# Reading a nanobody interface with TonB, one step at a time

The target is TonB from Gammaproteobacteria: MKNNNTAPARTAPSTSTAAAKPTVTAPSGPRAISRVQPSYPARAQALRIEGTVRVKFDVSPDGRIDNLQILSAQPANMFEREVKSAMRRWRYEQGRPGTGVTMTIKFRLNGVEIN

The starting binder is a 126-residue nanobody: QVQLQESGGGLVQAGGSLRLSCAASGSTSNINIMGWYRQAPGKEREFVAGIARNRFINYADSVKGRFTISRDNAKNTVYLQMNSLKPEDTAVYYCAVALGTNGNTIIIDERNYNYWGQGTQVTVSS

Computed backbone of the complex, before any changes:
Amino acid sequence: MKNNNTAPARTAPSTSTAAAKPTVTAPSGPRAISRVQPSYPARAQALRIEGTVRVKFDVSPDGRIDNLQILSAQPANMFEREVKSAMRRWRYEQGRPGTGVTMTIKFRLNGVEIN
Amino acid sequence: QVQLQESGGGLVQAGGSLRLSCAASGSTSNINIMGWYRQAPGKEREFVAGIARNRFINYADSVKGRFTISRDNAKNTVYLQMNSLKPEDTAVYYCAVALGTNGNTIIIDERNYNYWGQGTQVTVSS
């Protein structure tokens, strides 16, 4: 019996994959979806004290804040608790993690301002 | 149900100033956040500034210290005062509003804005 050329019957179906990867101009960093406003502390409100808190944090892949640090607070020991409380409720876009994000939160009597 | 009309765009020399306005009309009682986005040719649309009904304010880093957002709730109008303009501020500026049930949250992701204006061109010449 002649040994027929074993046909490559196992020719896998060709798959056409159009994976075009354009050059990405990456936007920096995580993208916020929502930021809960920090409450004005009652004592600071009553004394008409304004202040500034600078923070540093990471954004996890699930869009939550990790490793929150207070970089500075002026005045000290006045606004930090409210900043931490609000930031636990902040949400960022999932799948866009980042490290070392910094922000300034300004407490003004006429409104809170976030950089 | 909400219509937005921008005004105040134009051509200005670098270092100059412009004031944008955006009036909302229609079913305006549930507007919580009013904001500004901009898009330069060949770039993604980006957040510029936003202000909630209770005056909770956010700015993009690129405009902090130069731009000021404000609103008049009685007129359902948001303003953007743009000072110290630079050529990189050249873009179409869009007004946008987000409806909501409370004023504690600024929504930066453009996907959460319910209504958009048609845009106004700002051109800053060097």

The site consists of two stretches of the target, A32 to P38 and N110 to N115, each a strand with adjoining loop residues. Numbering runs sequentially along each chain rather than following an antibody scheme. All structures and binding effects here are computed, and none is measured.

At the start, the binder's CDR2 lies along the second stretch, with I57 and Y59 making backbone hydrogen bonds to it. Its F56 reaches across both stretches, while N54 and N58 hydrogen bond to target Q37 and R35. CDR3 follows the first stretch. Each step mutates the template, meaning the best design so far.

## CDR2 and the target's strands

Step 1 combines N54D in CDR2 with T105R and R111K in CDR3. Under these mutations, the interface is predicted to become much weaker. In the template, binder N54 hydrogen bonds to target Q37, T105 rests against target S34 and R35, and R111 has no steady partner. The variant has no reliable pose. An arginine beside target R35 could be repelled, but the three effects cannot be separated.

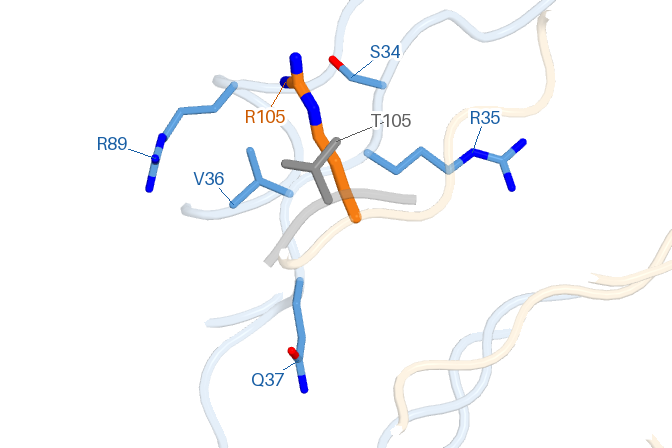
T105R is overlaid on the earlier pose near target S34, R35 and Q37, with the old side chain gray, the new one orange and target residues blue. These views use one predicted model apiece and draw its polar contacts as dashes; some don't hold up in repeat predictions, and the text doesn't count them.

Step 2 is I57N, a change predicted to hurt binding badly. Binder I57 pairs its backbone with target V112 and I114 and leans on E113; with asparagine, no dependable pose emerges. Asparagine offers less nonpolar surface and is a poorer strand former, which may undermine the pairing.

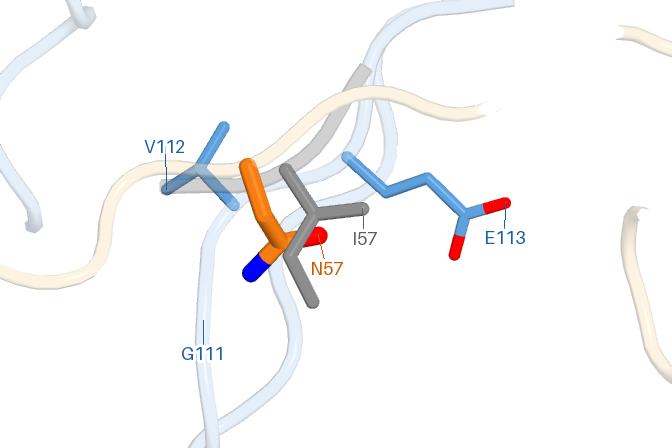
I57N is shown beside target G111, V112 and E113.

Step 3 is F56D. With it in place, the model engages the target far worse than with the template. The binder's phenyl ring covers target V36, Q37, P38, V112 and I114, and the aspartate variant cannot be placed with confidence. A small charged group is probably a poor cover for this largely hydrophobic patch.

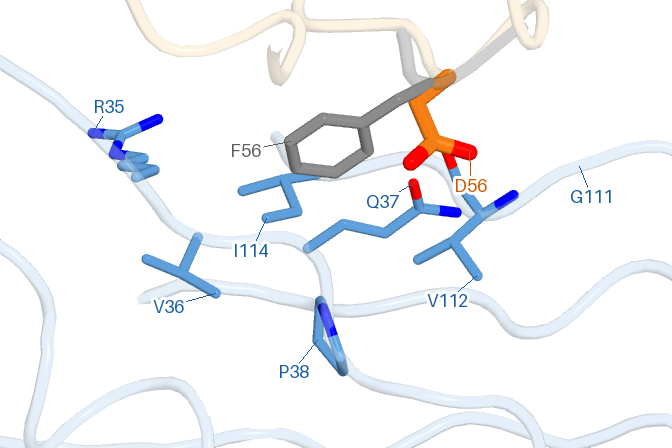
F56D is overlaid on the earlier pose among target V36, P38, V112 and I114.

Step 4 brings R55L, I57R and R111K. Should these be made, recognition of the target is expected to improve, so all three enter the template. Binder R57 keeps the backbone pairing and the contact with target E113, and adds a hydrogen bond to the backbone of target N110. Binder N58 also gains contact with target I114. Binder L55 only grazes the target, as R55 did, and K111 still has no steady partner. Arginine's long stem and positive charge plausibly suit the acidic E113, although no single mutation can take the credit.

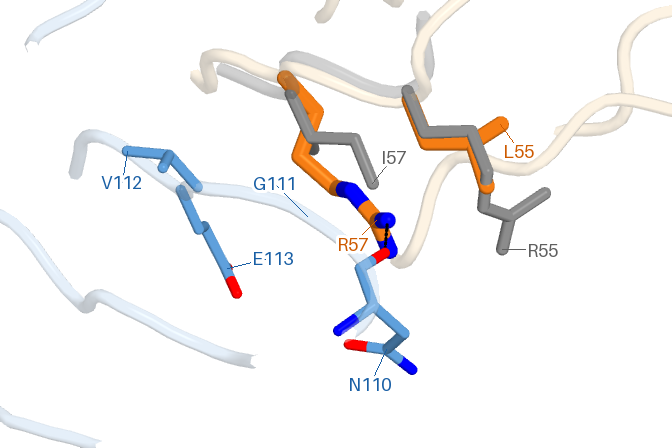
I57R and R55L are shown with target N110, G111, V112 and E113.

Step 5 is R57Q. For this binder, it is predicted to hinder binding severely. Arginine's contacts with target N110, V112, E113 and I114 give way to an uncertain pose. Both neutral amides have now fared poorly here, perhaps because they offer neither isoleucine's hydrophobic, strand-favoring shape nor arginine's reach and charge.

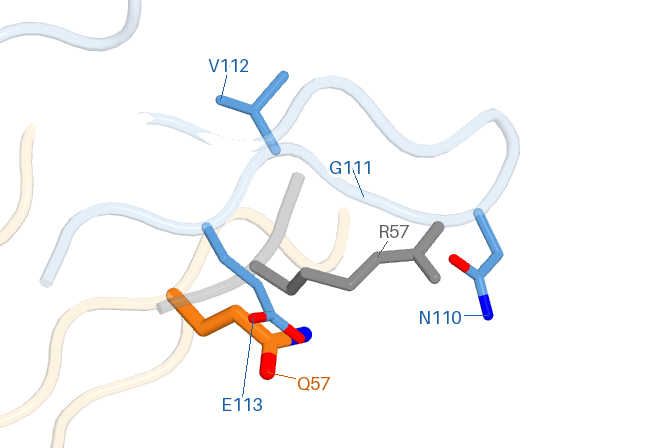
R57Q is shown near target N110, V112 and E113.

## CDR3 and the binder's neighboring loops

Step 6 is I106V, in CDR3. Its predicted consequence is strengthened binding, and V106 joins the template. The backbone hydrogen bond to target R35 persists. Binder T105 gains contact with target V36, while N58 loses its contact with target I114. Valine keeps the strand-friendly branching with one carbon fewer, which may let the loop settle more comfortably.

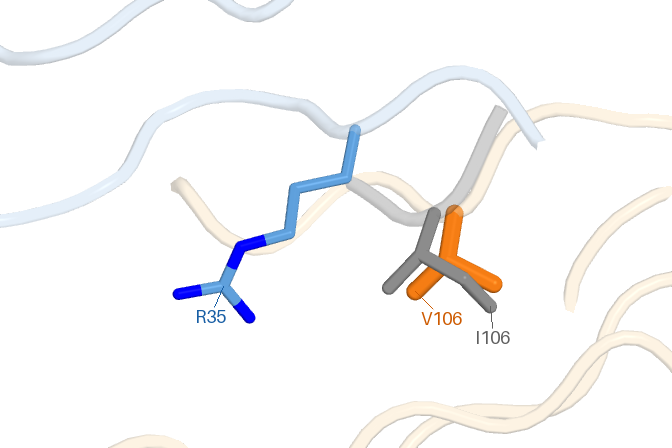
I106V is shown next to target R35.

Step 7 combines N58Y, I107M and D109V. Under this set, the modelled interface becomes much weaker. In the template, binder N58 hydrogen bonds to target R35 and lies against it, I107 skims target I33 and S34, and D109 meets target I33 through packing and a backbone bond. No credible pose remains afterward. Replacing a compact amide with a ring may crowd R35, though either other mutation could be responsible.

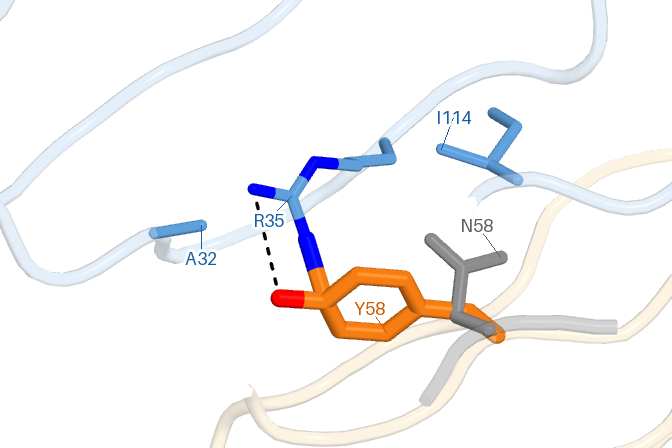
N58Y is shown with target A32, R35 and I114.

Step 8 is I33T, in the binder's CDR1. This change is predicted to help binding and is carried forward. Neither side chain touches the target steadily, and elsewhere binder T105 loses contact with target V36, as does binder I108 with target I33. The contacts do not explain the gain; an indirect effect on loop shape is one possibility.

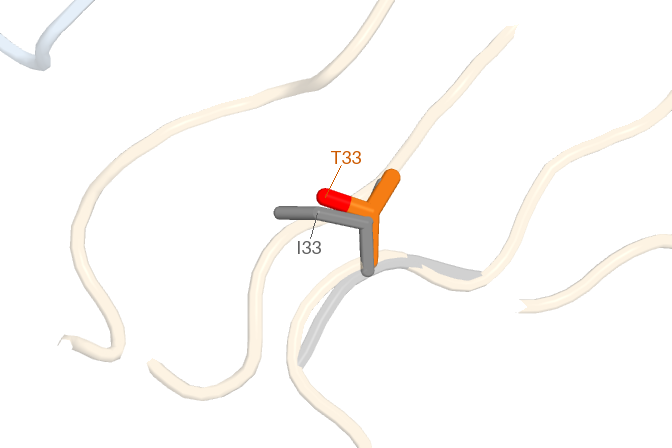
The binder's I33T is shown with the old binder overlaid on the new pose and no target residue close enough to draw.

Step 9 is V106W. With it in place, predicted engagement is far worse than the template's. The backbone bond to target R35 survives, so the contacts give no clear cause. Since valine outperforms both isoleucine and tryptophan, this position seems to prefer little bulk.

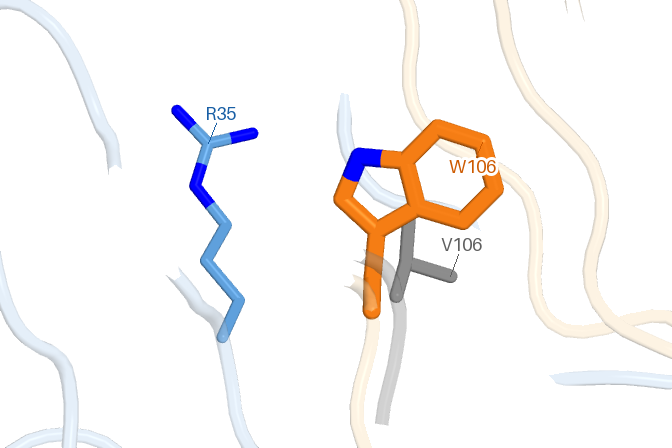
V106W is shown beside target R35.

Step 10 brings F56I, N58G and I108Q. Should these be made, recognition is expected to deteriorate sharply. In the template, binder F56 covers the hydrophobic patch and N58 bonds to target R35. Binder I108 rests on target A32 and R35 and pairs its backbone with target I33. The variant yields no trustworthy pose. Losing a ring, an amide and a hydrophobic side chain together probably removes too much support, but their shares are unknown.

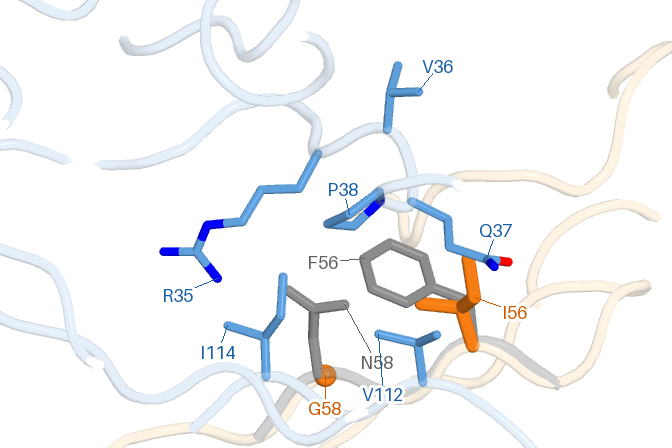
F56I and N58G are overlaid on the earlier pose near target R35, V36, P38, V112 and I114.

Step 11 is D109F. For this binder, it hinders predicted binding. Phenylalanine keeps the backbone bond and packing with target I33 and also reaches target E93. The extra contact does not account for the decline, though a hydrophobic ring beside a carboxylate may simply offer little in return for the lost aspartate.

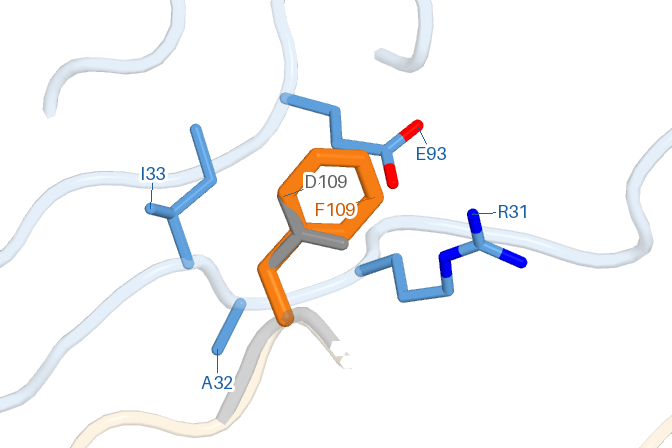
D109F is shown near target R31, A32, I33 and E93, with the old binder overlaid on the new pose.

## The CDR2 strand, positions 56 to 59

Step 12 combines F56N, R57W and N58P. The computed consequence is greatly weakened binding. The pose shifts: binder N56 only brushes target V112, W57 lies on target P38, V112 and I114 without the former backbone pairing, and P58 has no steady contact. Binder N54 loses target Q37 and Y59 loses target E113 and I114, although I108 regains packing on target I33. Tryptophan seems to take over part of the vacated patch while the strand pairing comes apart, possibly encouraged by proline's restricted backbone.

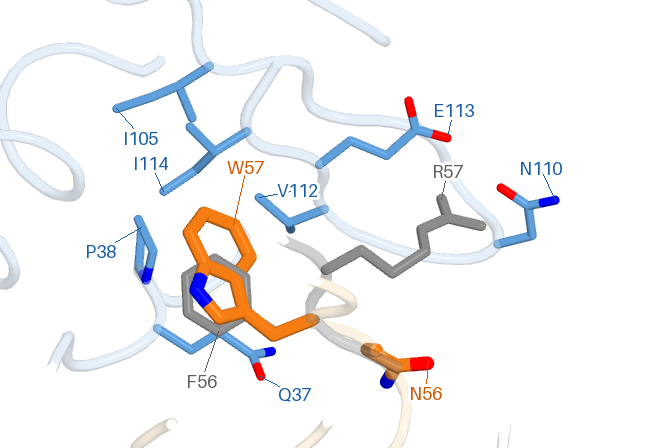
R57W and F56N are shown with target Q37, P38, V112, E113 and I114.

Step 13 is F56Y. Under this mutation, the interface is predicted to become much weaker. Tyrosine keeps all of phenylalanine's contacts and adds a hydrogen bond to the backbone of target R35, while binder T105 regains target V36. These contacts do not explain the drop. The hydroxyl may be costly to bury or may strain a snug fit.

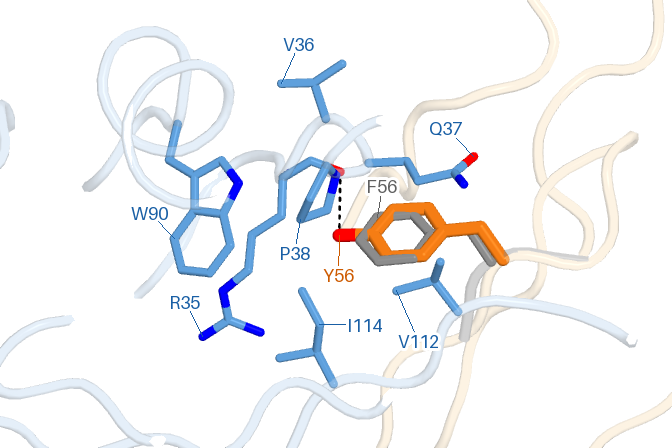
F56Y is shown among target R35, V36, P38, W90, V112 and I114.

Step 14 is F56M, a change expected to hurt binding greatly. Methionine still touches target R35, V36, Q37 and I114 but misses P38 and V112. Binder R57 loses its packing on target E113, while I108 picks up target I33. Together with the aspartate and tyrosine results, this suggests the patch needs a side chain that is both flat and fully nonpolar.

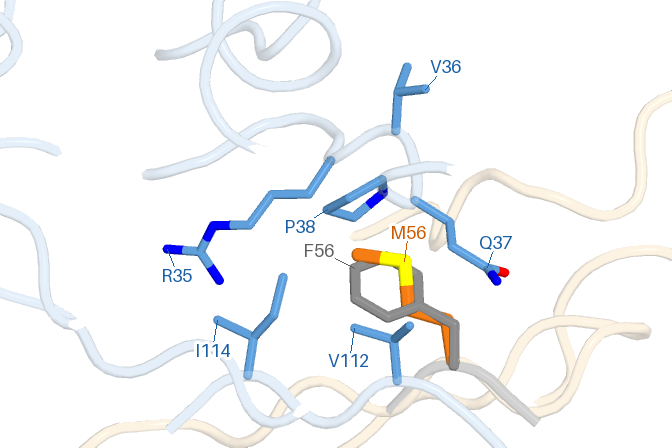
F56M is shown near target V36, P38, V112 and I114, with the old binder overlaid on the new pose.

Step 15 is Y59W. With it in place, the target is predicted to be engaged worse than by the template. Tryptophan still lies against target E113 and also reaches N115, but the backbone hydrogen bond to target I114 is gone. The larger ring may pull the end of the strand out of alignment.

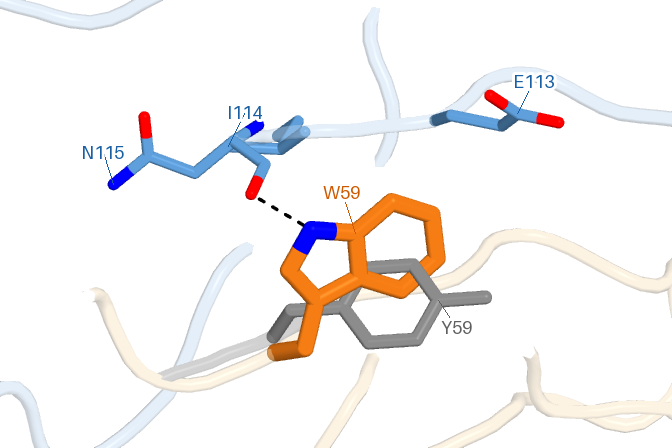
Y59W is shown with target E113, I114 and N115, with the old binder overlaid on the new pose.

## What this surface of TonB asks for

The best design is the template from step 8, carrying I33T, R55L, I57R, I106V and R111K. It has a confidently modelled interface and is predicted to bind far better than the start.

Its sequence is: QVQLQESGGGLVQAGGSLRLSCAASGSTSNINTMGWYRQAPGKEREFVAGIARNLFRNYADSVKGRFTISRDNAKNTVYLQMNSLKPEDTAVYYCAVALGTNGNTVIIDEKNYNYWGQGTQVTVSS

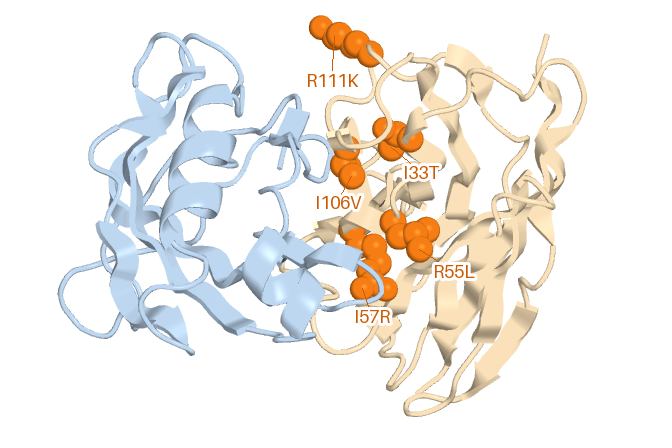
The final complex shows the target in pale blue and the binder in pale orange, with side chains that differ from the start as orange spheres.

The predictions favor a binder that pairs its backbone with both target stretches. In CDR2, R57 and Y59 pair with target V112 and I114. In CDR3, N104, V106, I108 and D109 pair with target Q37, R35 and I33.

Between these, the models favor phenylalanine at binder position 56, over target V36, P38, V112 and I114. They also favor arginine at 57 and tyrosine at 59 beside target E113, a small branched valine at 106, aspartate over phenylalanine at 109, and threonine at the binder's noncontacting position 33. The binder's N54 and N58 supply hydrogen bonds to target Q37 and R35, although neither is tested alone.

The predictions argue against aspartate, tyrosine or methionine at 56, neutral amides at 57, and larger rings at 59, 106 or 109. An added contact is not enough here: good fit and intact backbone pairing appear to matter more.